# Designing a minibinder for a Tol-pal system-associated thioesterase

A tyrosine near the end of an accessible β-strand marks this site on the Tol-pal system-associated acyl-CoA thioesterase from unclassified Pelagibacteraceae. The starting 63-residue minibinder pairs its third strand with that edge and lays its second helix against a neighboring target helix.

Target sequence: MFNFSLKVYYEDTDSGGVVYYANYLKFTERARTNMIQDLGFTLNQLHDDYDCLFIVKKVNCEYLQSAKLEDILEVHSKIIQVKNASFELEQNIYRNNKIIFQSNIIMVCVNTKGKPKKIPENIALLLR

Starting binder: GREEERAILRRAAELAKENGNVKVTLPSVSMSMSKSGDHLRVTLEFNDYGPHAFEDALAALRR

The predicted pose of the binder on its target:
């Protein structure tokens, strides 16, 4: 289980003071980047040393409650399955220990030409 | 192309917010949106592994 905390700023909200739908997926993207770094790799190392980019294949999500300016949000990330060229994770966003956004995301490993490839073995072991 | 797909996705997302349910299938991405009360459900699936597909879908969901 990985945790990433953030605060909602003006740039995240519309004129009504609530977070744009797209920005929840930016929050989960930041959480995934931090998760990879916590596992010991930078995105640049994956690209330069392993010819590996993780891109989103599928998102399934539900917006349960609006986030607002200056809310403190917690993104909880859990890897639930690792396959040869992909992995799936659950990413949920909480405010005050109450869930406001649920998602399941499938990430695919591709090379710099955009073709799917096998996840490097040492990275796959850490995702498990 | 890419710009045409972005415009279609944006329009579909606007319609879903107004009228509830939308399903769109495009060459690089499929999007399904449904609204039940105050809850919005979204499914995105990408058929093209280009580097911009996810960000283009996010732009369509901005509102």
């Amino acid at each position: 289980m990985f945790n990433f905390s953030l605060k909602v700023y003006y740039e995240d909200t519309d004129s009504g003071g609530v977070v744009y739908y797209a920005n929840y997926l930016k929050f989960t993207e930041r959480a995934r980047t931090n998760m990879i770094q916590d596992l010991g790799f930078t995105l640049n190392q994956l690209h330069d040393d392993y010819d590996c980019l993780f891109i989103v294949k599928k998102v399934n999500c539900e917006y349960l409650q609006s986030a607002k300016l200056e809310d403190i949000l917690e993104v909880h990330s859990k890897i639930i399955q690792v396959k040869n060229a992909s992995f799936e994770l659950e990413q949920n966003i909480y405010r005050n220990n109450k869930i406001i956004f649920q998602s399941n995301i499938i990430m695919v490993c591709v090379n710099t030409k955009g073709k799917p490839k096998k996840i490097p073995e040492n990275i796959a072991l850490l995702l498990r | 192309g890419r710009e045409e797909e972005r415009a279609i996705l944006r329009r579909a997302a606007e319609l879903a917010k107004e009228n509830g349910n939308v399903k769109v299938t495009l060459p690089s991405v499929s999007m399904s949106m449904s609204k039940s009360g105050d809850h919005l459900r979204v499914t995105l699936e990408f058929n093209d592994y280009g580097p911009h597909a996810f960000e283009d879908a996010l732009a369509a969901l901005r509102r």

All structures and outcomes here come from computational prediction, and real binding may differ. Mutations are always in the binder, and each variant is built on and compared with the incumbent, the best design so far.

## The paired strand and the second helix

Phe46 to Gln with Leu58 to Trp is predicted to destabilize the complex. Gln46 keeps the hydrogen bonds to target Lys57 but trades packing on target Val56 and Lys57 for a hydrogen bond to the Val56 backbone. Trp58 loses contact with target Lys26. Either loss could matter.

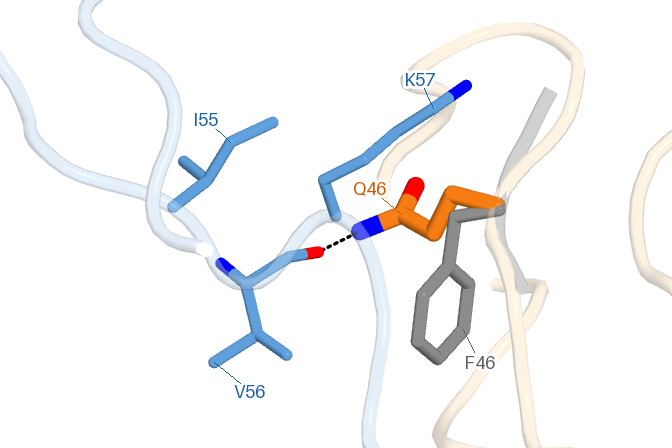
Binder Phe46 to Gln beside target Ile55, Val56 and Lys57, with the old side chain gray, the new one orange and the target blue. Here and below, any dashes link polar atoms that lie close in one sampled model; the text follows the consensus of the predictions, so the two can differ.

Ala13 to Phe with Arg62 to Ala is predicted to be beneficial, and becomes the incumbent. Phe13 reaches target Tyr21, where alanine made no steady contact, while Ala62 gives up most of arginine's contact with target Tyr20. The new aromatic packing plausibly outweighs that loss.

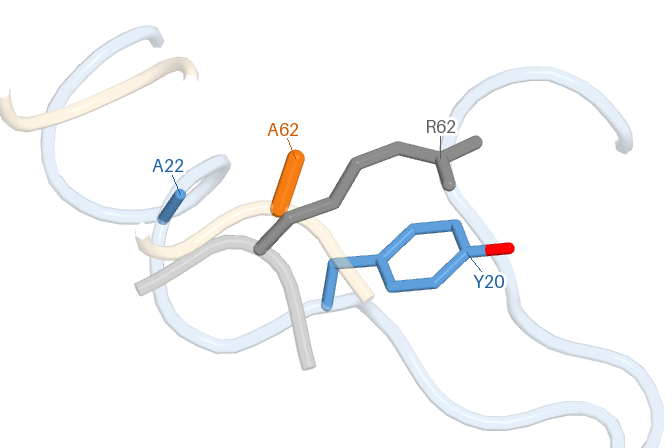
Binder Arg62 to Ala near target Tyr20 and Ala22.

Ser28 to Asp, Val42 to Glu and Leu58 to Val are together predicted to be neutral. Glu42 adds a hydrogen bond to target Tyr63 and Val58 picks up target Lys26, but binder Leu40 loses its packing on Tyr63. Position 28 stays off the interface.

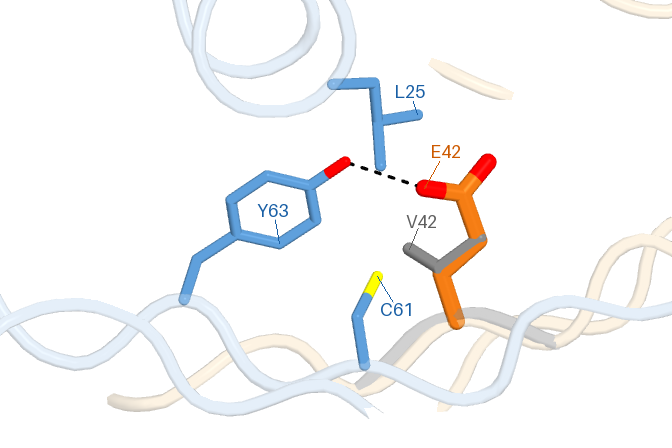
Binder Val42 to Glu among target Leu25, Cys61 and Tyr63.

Leu58 to Val with Arg63 to Tyr leaves predicted stability about the same. Valine touches target Ala22, Leu25 and Lys26, where the incumbent's leucine packs only against Leu25, and the new tyrosine inherits arginine's contact with target Tyr20. Extra contacts need not mean a better design.

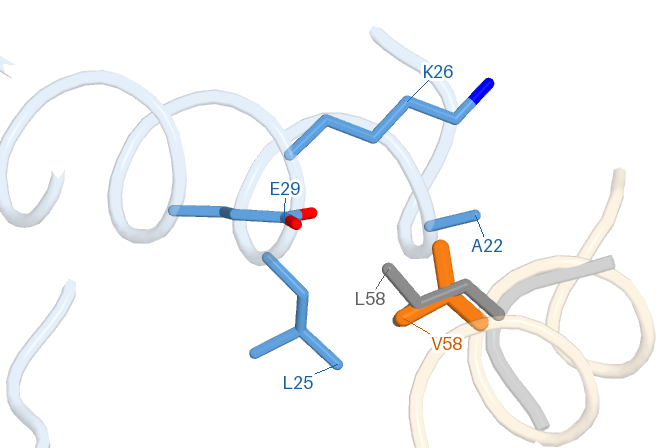
Binder Leu58 to Val facing target Ala22, Leu25, Lys26 and Glu29.

## The loop after the strand and the helix contacts

Leu40 to Val with Tyr49 to Arg is predicted to be deleterious. Val40 preserves leucine's contacts. Tyr49 lay across target Ile55, Lys57, Val108, Val110 and Pro116; arginine packs only on Ile55 and brings its positive charge close to Lys57. Repulsion, with little packing to offset it, is a likely cause.

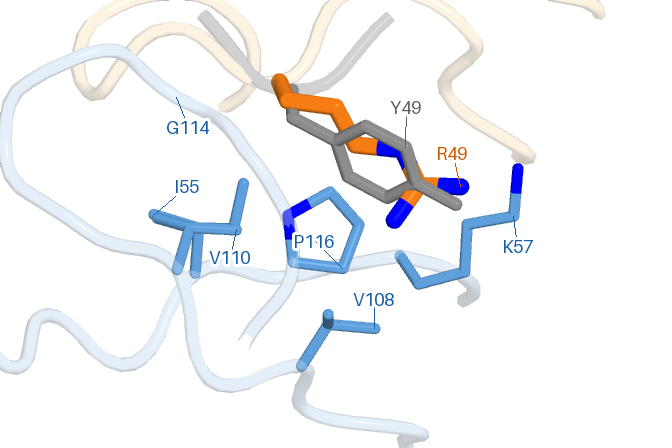
Binder Tyr49 to Arg near target Ile55, Lys57, Val110 and Pro116.

Gly50 to Asp, Leu58 to Val and Ala59 to Asp are predicted to stabilize the complex, and all are carried forward. Asp59 forms a salt bridge with target Lys26 that alanine could not, while Asp50 only grazes target Ile55. Val58 again spreads onto target Ala22 and Lys26, but it appeared in neutral variants, so the salt bridge is the more tempting explanation.

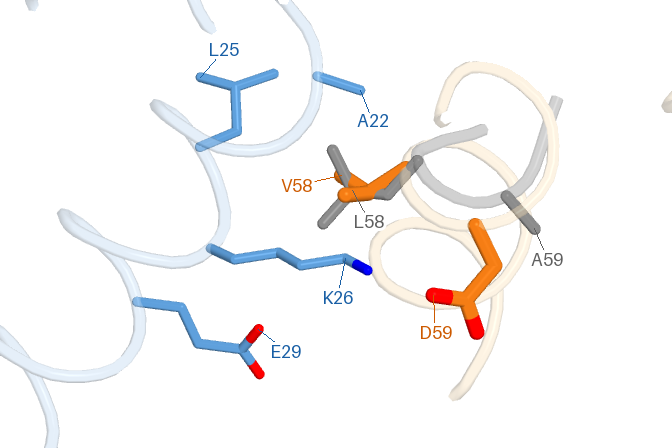
Binder Leu58 to Val and Ala59 to Asp opposite target Ala22, Leu25 and Lys26.

Asp38 to Trp with Val58 to Phe is predicted to destabilize the complex. Position 38 hardly reaches target Tyr63 either way. Phe58 loses target Leu25, and both the Asp59 salt bridge and binder Phe54's contact with target Glu29 disappear. As with tryptophan earlier, a large ring at 58 may disturb how the helices meet.

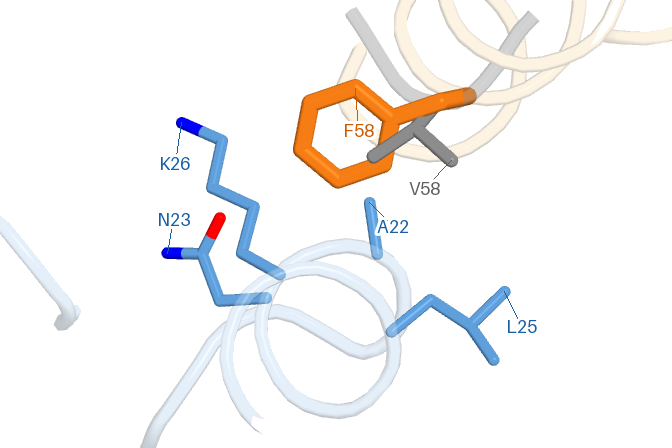
Binder Val58 to Phe beside target Ala22, Leu25 and Lys26.

Lys17 to Arg, Phe46 to Tyr and Asp59 to Glu are predicted to be strongly deleterious. Arg17 still rests on target Tyr21, and Tyr46 keeps its packing on target Val56 and adds Lys57. Glu59, however, forms no salt bridge with target Lys26. That loss or the added hydroxyl at 46 may contribute, though the contacts do not explain so large a drop.

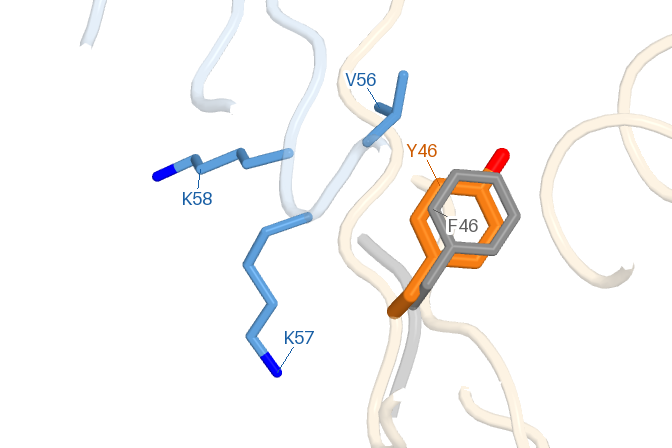
Binder Phe46 to Tyr alongside target Val56, Lys57 and Lys58.

Asp50 to Asn with Phe54 to Val is predicted to destabilize the complex severely. Position 50 remains marginal. Phe54 spanned target Glu29, Val56 and Val59, linking the target's helix and strand, whereas valine reaches only Val56. The smaller side chain probably leaves a gap.

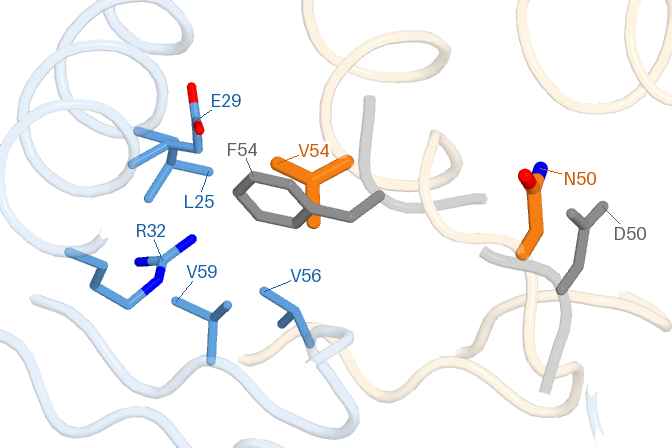
Binder Phe54 to Val and Asp50 to Asn, with target Leu25, Glu29, Val56 and Val59.

Val42 to Ile, Asp50 to Glu and Pro51 to Asp are predicted to be neutral. Isoleucine reproduces valine's backbone pairing with target Cys61 and packing on target Tyr63, and both loop positions stay at the fringe, near target Ile55.

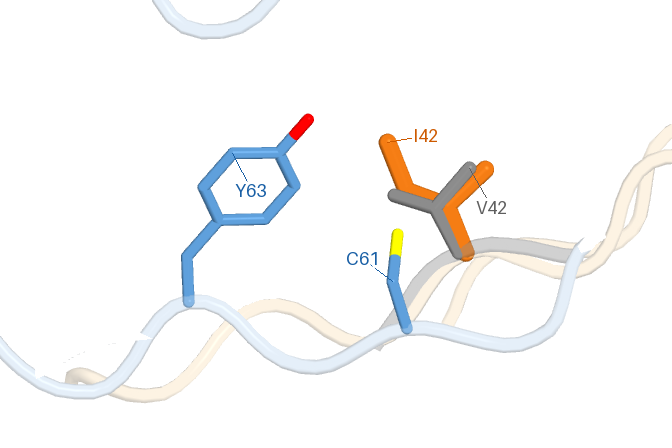
Binder Val42 to Ile beside target Cys61 and Tyr63.

Tyr49 to Trp, Asp59 to Asn and Arg63 to Gln make little predicted difference. Trp49 covers tyrosine's nonpolar patch and also touches target Lys57, while Gln63 lets go of target Tyr20. Asn59 replaces the salt bridge to target Lys26 with a hydrogen bond, suggesting that a short polar partner can suffice.

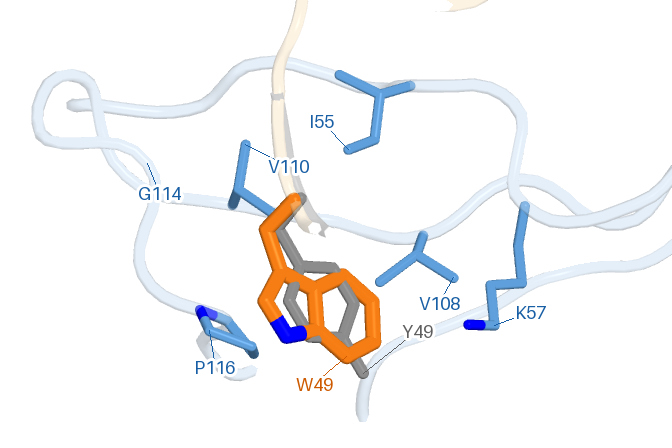
Binder Tyr49 to Trp over target Ile55, Lys57, Val108, Val110 and Pro116.

## The strand's side chains and their neighbors

Arg41 to Gln, Glu45 to Arg and Leu61 to Met are predicted to be neutral. Gln41 forfeits the salt bridge to target Glu62, Arg45 puts a like charge beside target Lys58, and position 61 still just brushes target Ala22. The contacts do not show why these unfavorable charge changes are tolerated.

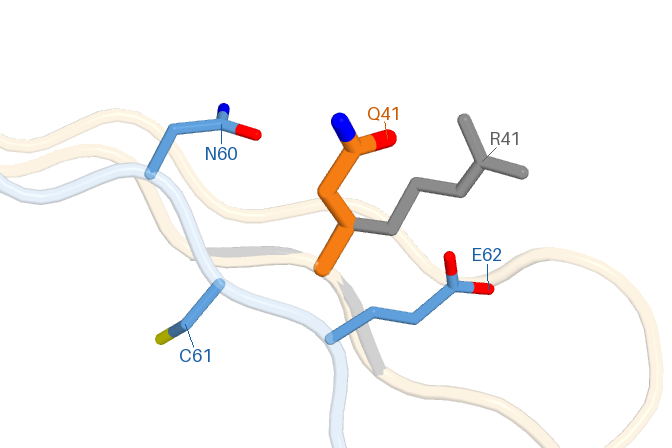
Binder Arg41 to Gln near target Asn60, Cys61 and Glu62.

Leu40 to Arg with Val42 to Glu is predicted to be highly deleterious, and the binder can no longer be placed reliably on the target. Leu40 sat against target Tyr21 and Tyr63. Since Glu42 was tolerated earlier, a long, charged side chain in that aromatic niche is the likelier problem.

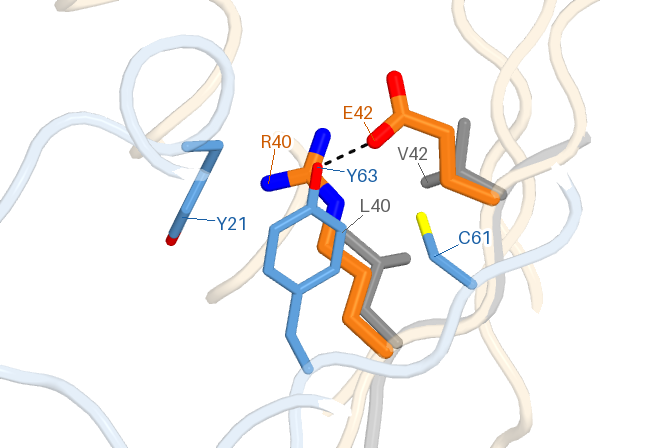
Binder Leu40 to Arg and Val42 to Glu, with target Tyr21, Cys61 and Tyr63.

Val42 to Glu with Leu61 to Met is predicted to stabilize the complex, giving a new incumbent. Glu42 exchanges packing on target Tyr63 for a hydrogen bond to it, and Met61 remains peripheral. Binder Phe13 gains Tyr63 and Phe54 gains target Leu25, although binder Lys17 and Leu40 slip off target Tyr21. Each mutation appeared in a neutral variant, so the benefit may depend on context.

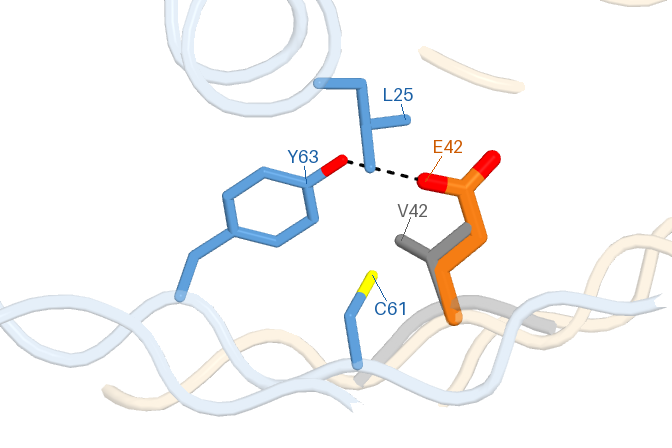
Binder Val42 to Glu next to target Leu25, Cys61 and Tyr63.

Ala16 to Gly, Ala's replacement being joined by His39 to Thr and Tyr49 to Asn, is predicted to be beneficial, and all three are kept. Position 16 makes no steady contact. Thr39 packs on target Glu62 and Leu64 without histidine's hydrogen bond. Asn49 loses target Pro116 but retains Ile55 and Val110, and hydrogen-bonds to the backbone of target Gly114, which may compensate for the missing ring.

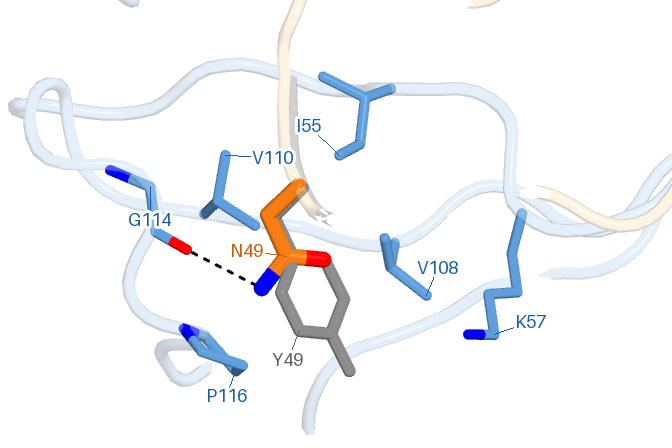
Binder Tyr49 to Asn near target Ile55, Val110, Gly114 and Pro116.

Arg41 to Lys, Glu42 to Met and Glu45 to Pro are predicted to destabilize the complex. Lysine preserves the salt bridge to target Glu62, but Met42 packs on target Cys61 and loses the hydrogen bond to target Tyr63. Position 45 has little target contact either way, though proline, lacking a backbone NH, generally suits strands poorly.

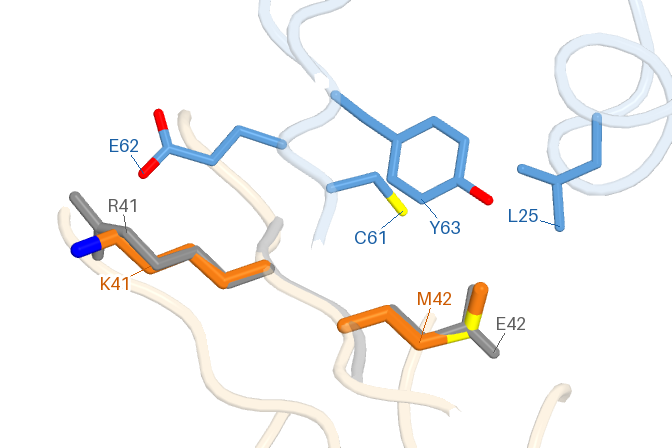
Binder Glu42 to Met and Arg41 to Lys opposite target Cys61, Glu62 and Tyr63.

## The binder's helices and the strand's center

Glu14 to Lys with Asn19 to Asp is predicted to be neutral. Neither first-helix position steadily contacts the target before or after, which probably explains why their charges matter little.

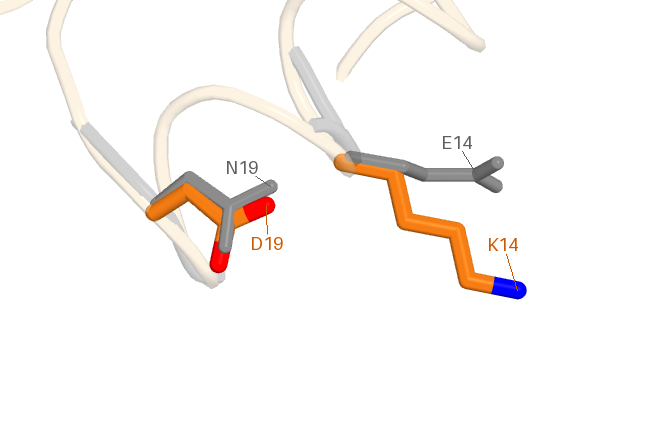
Binder Glu14 to Lys and Asn19 to Asp, with no target residue close enough to draw.

Glu42 to Gln, Val58 to Thr and Met61 to His are predicted to destabilize the complex greatly. Gln42 still hydrogen-bonds to target Tyr63, and Thr58 still touches target Leu25 and Lys26, adding a backbone hydrogen bond to the latter. His61 leaves the interface, and binder Asn49 loses its bond to target Gly114. Added polarity beside Leu25 may be costly, but no single cause is clear.

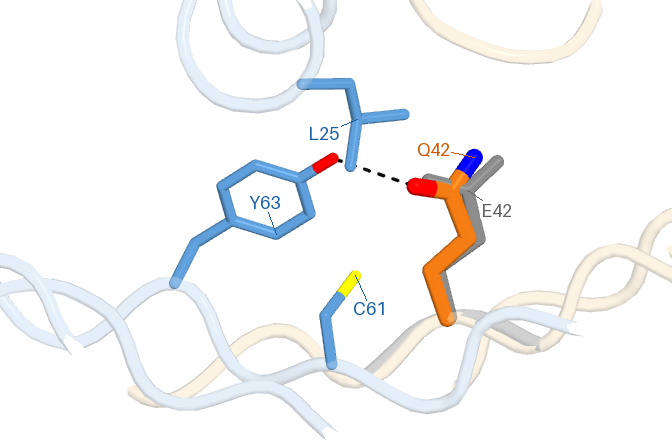
Binder Glu42 to Gln among target Leu25, Cys61 and Tyr63.

Leu15 to Glu, Lys17 to Val and Asp48 to Asn leave the predicted complex about as stable as before. Positions 15 and 48 make no steady target contact, and Val17, like lysine, only skims target Tyr21.

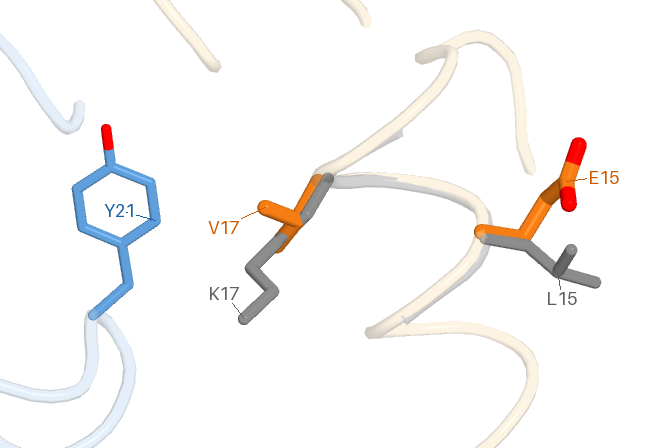
Binder Lys17 to Val and Leu15 to Glu, with target Tyr21.

## What the target wants from a binder

The best design is the incumbent that introduced Gly16, Thr39 and Asn49, and it also carries Phe13, Glu42, Asp50, Val58, Asp59, Met61 and Ala62. It is predicted to be far better than the start, with a confidently modelled interface.

Final binder: GREEERAILRRAFELGKENGNVKVTLPSVSMSMSKSGDTLRETLEFNDNDPHAFEDAVDAMAR

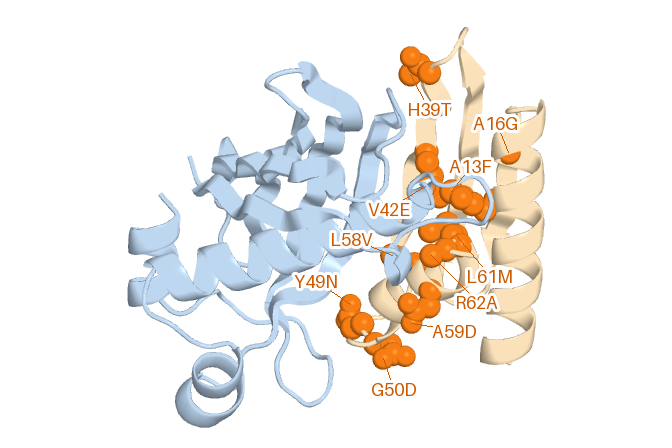
The final complex, with the target pale blue, the binder pale orange and side chains that differ from the start as orange spheres.

The predictions favor a strand whose backbone at positions 40, 42, 44 and 46 pairs with target Tyr63, Cys61, Val59 and Lys57. Around target Tyr21 and Tyr63, they favor nonpolar Leu40, aromatic Phe13 and a Glu42 that hydrogen-bonds to the Tyr63 side chain. They favor Phe46 on target Val56, a large Phe54 linking the target's strand and helix, a compact nonpolar residue at 58 against target Leu25, and a short partner such as Asp59 for target Lys26. Position 49 accepts either an aromatic ring or an asparagine that reaches target Gly114.

The choices to avoid are arginine at 40 or 49, a small side chain at 54 and large rings at 58, and more tentatively polar groups at 46 or 58 and proline in the paired strand. Because every variant combines mutations, these preferences are inferences about the predictions.